Mutating a nanobody against an EthD family reductase

The target is an EthD family reductase from Actinomycetes, and the sequence used here may be just one domain of the protein.

Target sequence: MTVRTIALFSRRPGMSFAQFDDYWRETHAPLAAKVPGVVQYIQRHVVPQGDAGEPDNAFGIDGIAVLDYESAEAMEAGWASPDGQKALDDVPNFLGQHYVVVLEDYVVVPES

The binder is a nanobody, a single antibody domain with three variable loops, CDR1 to CDR3, on a supporting framework.

Starting nanobody: EVQLVESGGGLVQAGGSLRLSCVASGIDISHNRLAWYRQPPGNERDWVATIGNGRTFYADSVKGRFTVSRDNAKNTLYLQMNSLEPEDTATYYCWDFNNNIWGQGTLVTVSS

A model of the two together, with the target as the first chain:
Amino acid sequence: MTVRTIALFSRRPGMSFAQFDDYWRETHAPLAAKVPGVVQYIQRHVVPQGDAGEPDNAFGIDGIAVLDYESAEAMEAGWASPDGQKALDDVPNFLGQHYVVVLEDYVVVPES
Amino acid sequence: EVQLVESGGGLVQAGGSLRLSCVASGIDISHNRLAWYRQPPGNERDWVATIGNGRTFYADSVKGRFTVSRDNAKNTLYLQMNSLEPEDTATYYCWDFNNNIWGQGTLVTVSS
């Protein structure tokens, strides 16, 4: 059975949003892309607002990652693998707080 | 100092039960994705069970026999192991996925 997770996170204290956004796209994404057992990995970037180029969000969320796995076993094996551990070891370089939730979708209006 | 410490391992006869504990210090694990892994002698580390946002997942080899749970007031992860088999002999590790921290392990030996 496929498993979908969402990670909600803030950037590492001391980083500008632009620094965080570039690191996540250019440095972390290639590491995360090597993790085995992932069916789909989508980074969802918060669109900054105003002249300061900072996100305007009440909850302090700087980014969202959505990952699909073919099974719970694949999810666990992937992150415990050498490539998974390398990706996880990179997380403190750009993330502060983060929270991972297992999701179940209920489609109300399907994509066209 | 941030660490996870497993306990509760020991020698048990086949058909018996053990309860493993993983106590976290220096971090709050109450909202984290936590897992149990085991490493049988001479083998690689295998996934056992995961607990997250109220969801639990089990490897096929332990379904119906093992139960993962946590006590947030004690900052502790548990693994209740029932109907133990010699194949369950391994060093058991706990893992905090959110911080990528592994415990030192506790040895479980199941004799026939």

The site spans helices and strands of the target. Its helical part includes A72, E73, M75, E76, W79, A80, Q85, L88 and D89, and its strand part includes V3 and the stretch from H98 to V102. Residues are numbered sequentially along each chain, without an antibody numbering scheme.

All structures and binding effects described here are computed predictions, not measurements. Each step makes one or more mutations in the template, the best design so far, and compares the result with it. Mutations are always in the binder.

Step 1. The predicted outcome of W95->L for engagement of the target is a large loss. In the template, this CDR3 tryptophan rests against the target's W79 and L88, and with leucine no reliable bound arrangement emerges. Leucine is also hydrophobic, but it probably cannot cover the surface that the broad indole ring does. The starting design remains the template.

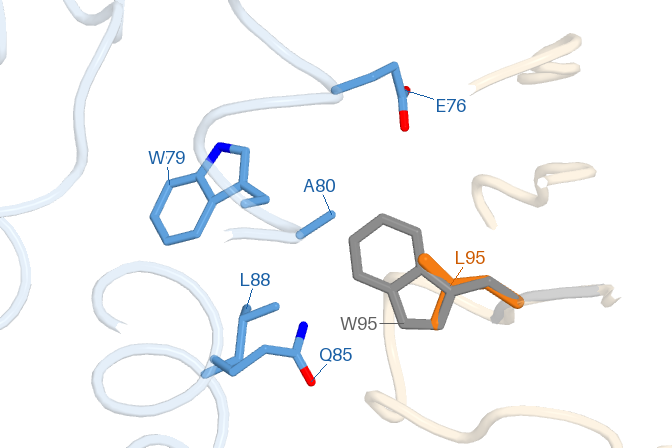
W95->L, laid onto the earlier design's pose near target E76, W79, A80, Q85 and L88, with the old side chain gray, the new one orange and target residues blue. Each close-up shows one of several predicted models, with close polar atoms joined by dashes; a bond that most other predictions lack is treated as absent in the text.

Step 2. In terms of binding, T50->R + F57->V is predicted to make the nanobody far inferior to the template. In CDR2, T50 hydrogen-bonds to the target's E76, while F57 lies against target A72 and V102. The variant cannot be placed on the target with confidence. Arginine could in principle pair with E76 but may be too long for the space, and valine lacks the reach of the ring. Either could be responsible, and both are dropped.

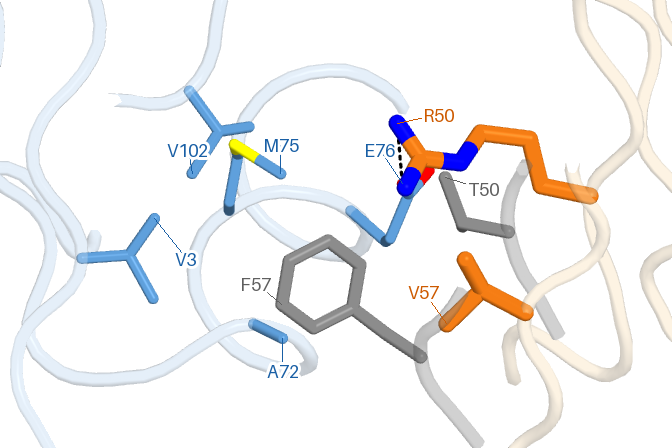
T50->R + F57->V, with target V3, A72, M75, E76 and V102.

Step 3. Following N98->S + N100->A, the modelled complex shows severely impaired binding. In CDR3 of the template, the backbone of N98 hydrogen-bonds to target H98, and N100 bonds to target Q85 and D89 while touching L88. The variant has no dependable binding position. Alanine cannot make side-chain hydrogen bonds, which is a plausible cause, though the serine may contribute. The template stays.

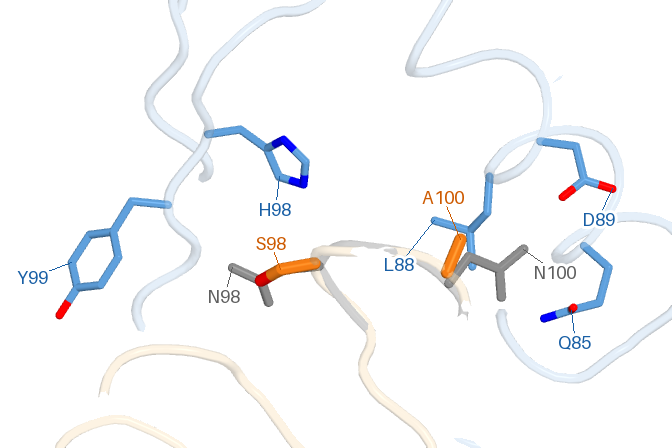
N98->S + N100->A, laid onto the earlier design's pose near target Q85, L88, D89, H98 and Y99.

Step 4. Per the model, H31->W + R55->Y probably boosts affinity. In CDR2, R55 only grazes the target's V102 and E104, whereas the tyrosine settles against V102. In CDR1, the tryptophan makes less contact with target Y99 than the histidine did. Elsewhere, binder F57 gains contact with target V3 and M75, and binder N98 adds a hydrogen bond to the backbone of H98. An aromatic ring likely suits the nonpolar valine better than a charged group does, but the credit cannot be divided between the mutations. Both enter the template.

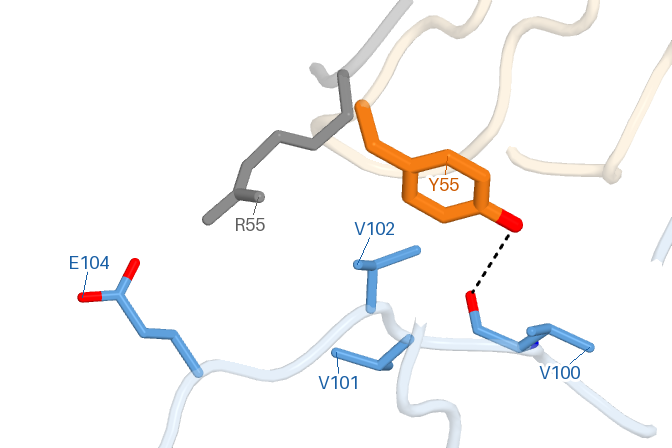
R55->Y, with target V100, V101, V102 and E104.

Step 5. The computed outcome of R33->W for engagement of the target is an improvement. This CDR1 arginine touches the target's M75 and forms a salt bridge with E76. Tryptophan gives up the bridge but keeps M75, spreads across target V100, V101 and V102, and hydrogen-bonds to the backbone of V100. Binder N53 and Y55 also gain bonds to that strand's backbone, although F57 loses target V3. Covering the hydrophobic patch appears to be worth more than the charge pair. W33 is carried forward.

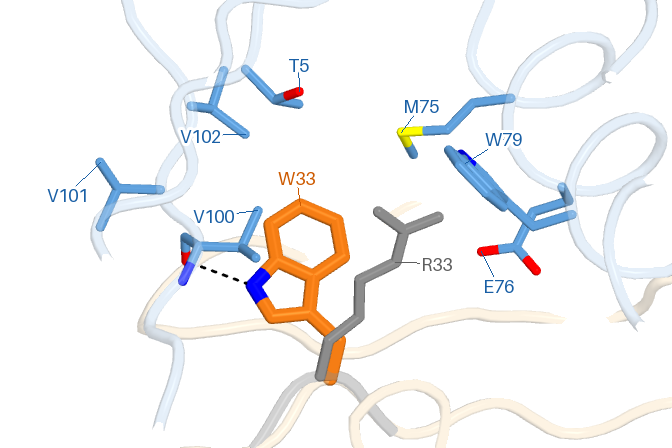
R33->W, with target T5, M75, E76, W79, V100, V101 and V102.

Step 6. For binding the target, N98->S is expected to make the nanobody inferior to the template. Serine retains the bond from its own backbone to target H98, but loses the asparagine's packing there and its side-chain bond to the H98 backbone. Binder W33 also parts from target V101. The shorter side chain may fit less well, though these contact changes do not establish the cause. N98 stays.

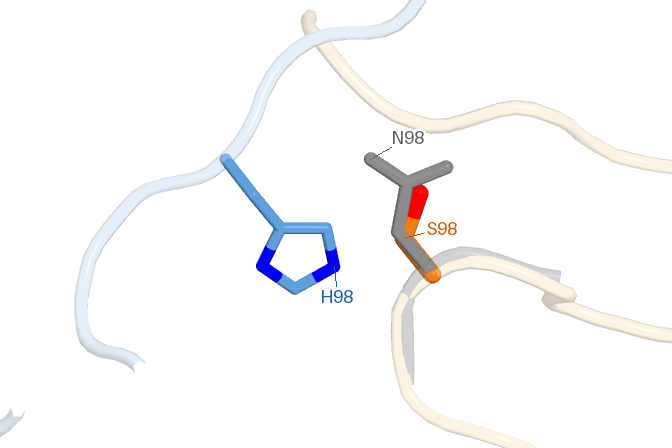
N98->S, with target H98.

Step 7. After G52->I, the complex shows improved binding in the prediction. The CDR2 glycine has no lasting contact with the target, while isoleucine lies against target V100 and V102. Binder W33 trades V101, V102 and its bond to the V100 backbone for contact with target W79 and E76, including a hydrogen bond to E76. The isoleucine seems to fill a nonpolar gap, letting the tryptophan engage the helix. I52 joins the template.

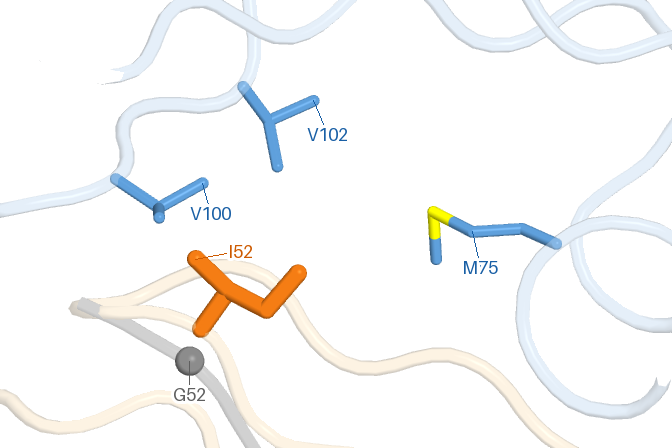
G52->I, with target M75, V100 and V102.

Step 8. According to the model, I52->A + N53->R probably lowers affinity sharply. Alanine no longer reaches the target's V100 and V102. Next to it, N53 hydrogen-bonds to target Y99 and the V100 backbone, but the arginine merely brushes V101. Binder W33 also loses its packing against target E76 and W79. Nonpolar and polar contacts disappear together, so the blame cannot be assigned. Neither mutation is kept.

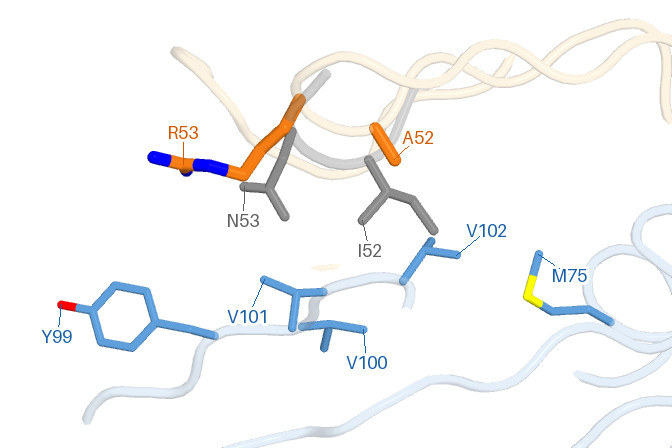
I52->A + N53->R, with target M75, Y99, V100, V101 and V102.

Step 9. The predicted result of Y55->G + N98->L for target engagement is a loss. Glycine has no side chain to cover the target's V102, and leucine touches target H98 without the asparagine's hydrogen bonds. Binder W102, in the framework, also loses its bond to target Q85. Binder N53 makes new contacts with target V101 and V102, apparently too little to compensate. The template is unchanged.

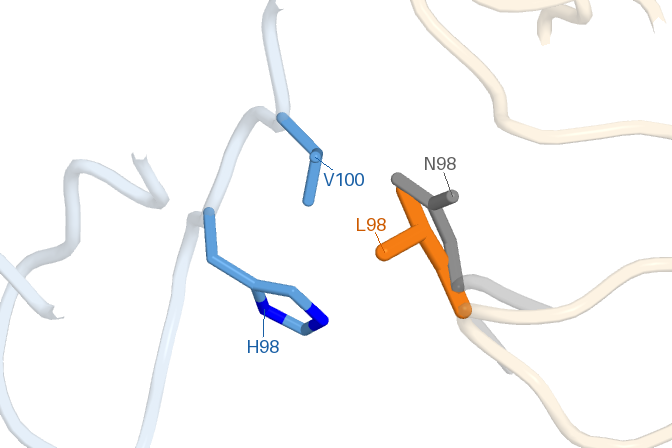
N98->L, with target H98 and V100.

Step 10. In terms of predicted binding, F57->Y leaves the nanobody on par with the template. Phenylalanine contacts the target's V3, A72, M75 and V102, and tyrosine keeps V3 and A72. Its hydroxyl finds no hydrogen-bond partner on the target, and the reduced contact carries no evident cost. Either ring appears to serve, and F57 is retained.

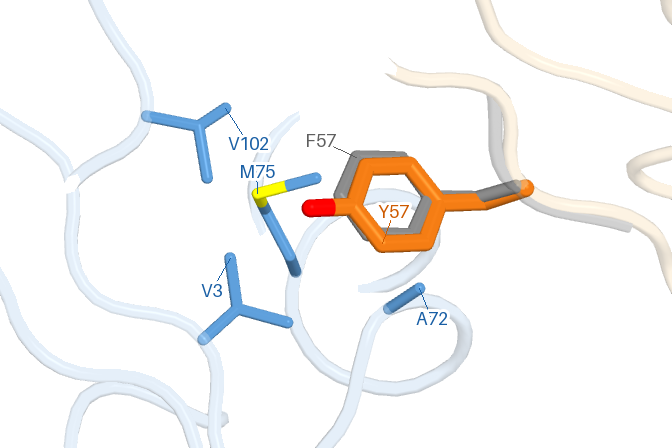
F57->Y, with target V3, A72, M75 and V102.

Step 11. With W33->E + T50->K, the modelled complex shows greatly impaired binding. The template's W33 and T50 both hydrogen-bond to target E76, and W33 also covers M75, W79 and V100. No trustworthy bound structure results for the variant. Glutamate would put negative charge near E76 and remove hydrophobic cover, while lysine, like the arginine in step 2, may be too long for position 50. Both are discarded.

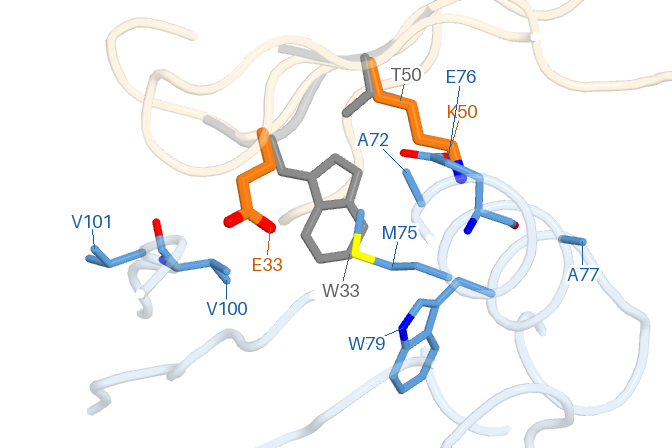
W33->E + T50->K, laid onto the earlier design's pose near target A72, M75, E76, A77, W79, V100 and V101.

Step 12. Per the model, I52->L + Y55->N probably leaves affinity about the same. Leucine covers the target's V100 and V102 as isoleucine does, and also reaches V101. Asparagine takes over the tyrosine's contact with V102. This suggests that a similar aliphatic side chain can serve at position 52 and that, alongside it, position 55 need not be aromatic. The template stays.

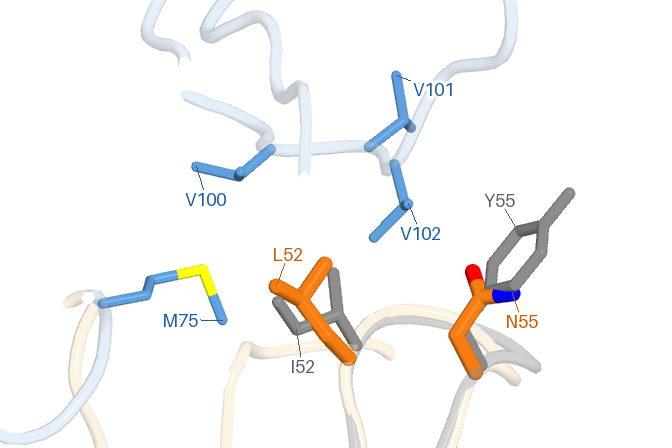
I52->L + Y55->N, with target M75, V100, V101 and V102.

Step 13. The computed effect of A35->E + N100->Q on engagement is a large loss. Binder A35 sits at the edge of contact with the target's E76, so glutamate there brings like charges together. Binder W33 and Y37 lose hydrogen bonds to E76 and its backbone, respectively. Glutamine at binder position 100 still touches target L88 but misses the bonds to Q85 and D89, despite having the same amide group as asparagine. Both mutations plausibly hurt, and neither is kept.

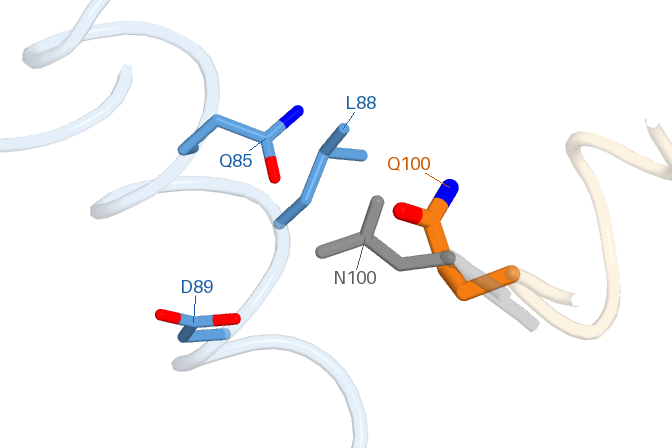
N100->Q, with target Q85, L88 and D89.

Step 14. As a binder, the Y55->F + N100->F variant is predicted to be far inferior to the template. F55 preserves contact with the target's V102. Binder F100 lies against target L88, V91 and P92 but cannot hydrogen-bond to Q85 or D89, and binder W102 loses Q85 too. The added hydrophobic contact apparently does not replace those polar links. The template is retained.

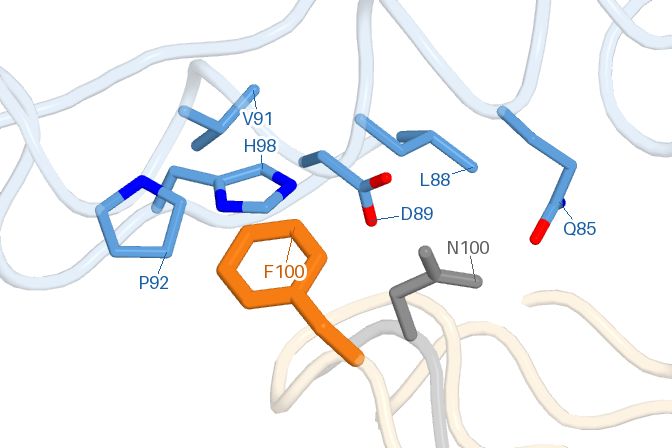
N100->F, with target Q85, L88, D89, V91, P92 and H98.

Step 15. Following W31->F + N100->P, the complex shows much weaker predicted binding. F31 touches the target's Y99 just as W31 does. Proline keeps target L88 but makes no bonds to Q85 or D89. Binder W95 also loses contact with target W79, the N98 backbone loses its bond to H98, and W102 its bond to Q85. The disruption centers on CDR3, making proline the likelier cause. Both are dropped.

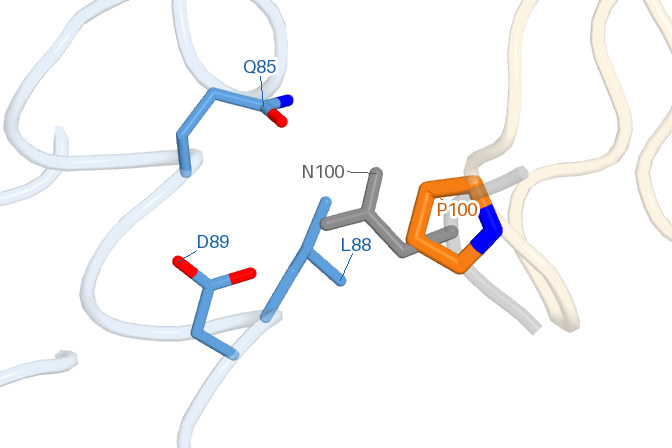
N100->P, with target Q85, L88 and D89.

Step 16. The model indicates that N100->V probably lowers affinity steeply. Valine is close to asparagine in size and still touches the target's L88, but the hydrogen bonds to Q85 and D89 are gone. Binder W95 again loses target W79, and binder W102 loses Q85. As a lone mutation, this isolates position 100 and suggests that its amide both grips the helix and steadies neighboring contacts. N100 stays.

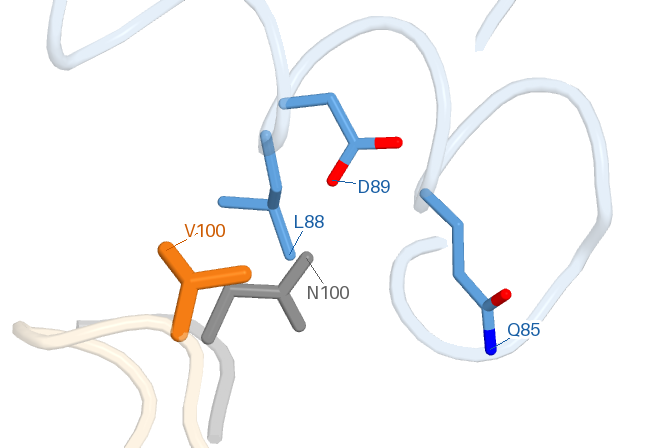
N100->V, with target Q85, L88 and D89.

Step 17. The predicted outcome of Y55->F + N98->D for engagement of the target is essentially no change. F55 holds the contact with target V102, so the tyrosine hydroxyl looks dispensable, which points to N100->F as the problem in step 14. Aspartate keeps only its backbone bond to target H98, as serine did in step 6. The contacts do not explain why this variant fares better than that one. The template is unchanged.

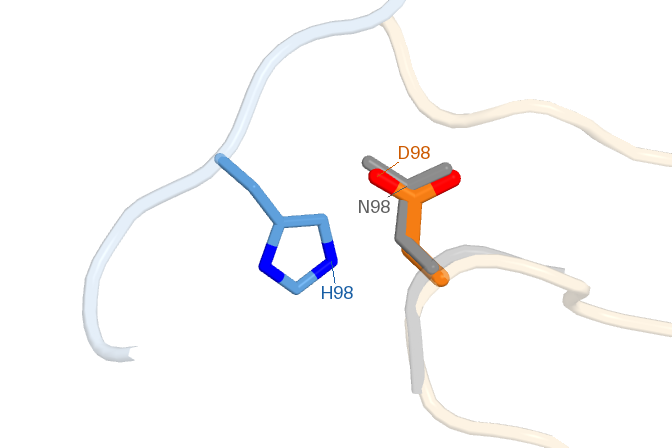
N98->D, with target H98.

Step 18. In terms of binding, I52->L + N100->P is expected to make the nanobody far inferior to the template. Leucine touches the target's V102 but not V100, while proline loses the bonds to Q85 and D89 and hardly reaches L88. The nanobody shifts on the target, and its F57 loses target V3 and V102. Since leucine was tolerated in step 12, proline is the more probable cause. Neither is adopted.

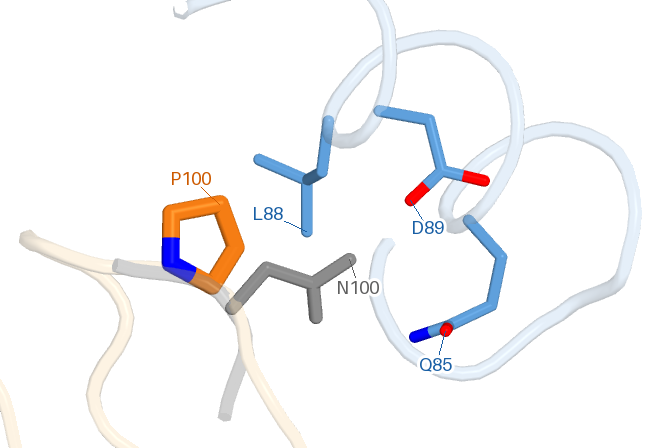
N100->P, with target Q85, L88 and D89.

The best design is the template from step 7, carrying H31->W + R33->W + G52->I + R55->Y. It is predicted to bind far better than the starting nanobody, and its interface is modelled with confidence.

Final nanobody: EVQLVESGGGLVQAGGSLRLSCVASGIDISWNWLAWYRQPPGNERDWVATIINGYTFYADSVKGRFTVSRDNAKNTLYLQMNSLEPEDTATYYCWDFNNNIWGQGTLVTVSS

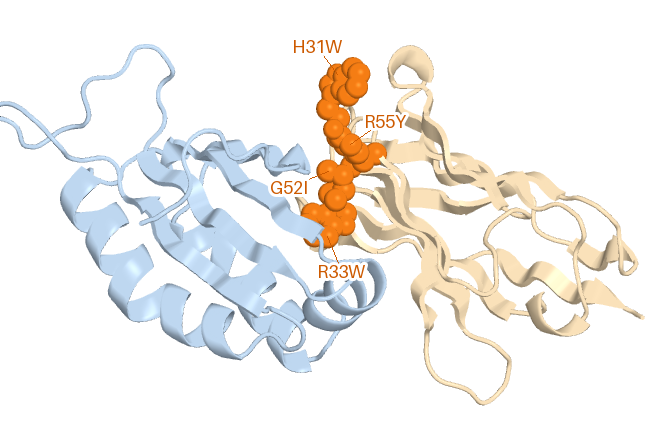
The whole final complex, with the target pale blue, the binder pale orange and the side chains that differ from the start as orange spheres.

The predictions favor a binder that covers the target's hydrophobic surface while satisfying the polar residues along its helices. For the cover, they favor tryptophan at binder position 33 against target M75, W79 and V100, tryptophan at 95 against W79 and L88, isoleucine or perhaps leucine at 52 against the strand valines, and phenylalanine or tyrosine at 57. Binder W47 and F97 add further packing but were never varied. Position 55 appears to accept several side chains that reach target V102, and the separate value of W31 is unresolved.

Among polar contacts, the clearest predicted preference is for asparagine at binder position 100, facing target Q85 and D89, since every variant replacing it fares far worse. The favored design also surrounds target E76 with hydrogen bonds from binder W33, Y37 and T50, links N53 to the target strand, and holds target H98 with N98, where aspartate seems tolerable. The predictions argue against shrinking W95, putting serine at 98 or replacing N100. On the weaker evidence of paired mutations, they also disfavor acidic residues near target E76, long basic side chains at binder positions 50 and 53, and side chains at 52 or 55 too small to reach the target's valines.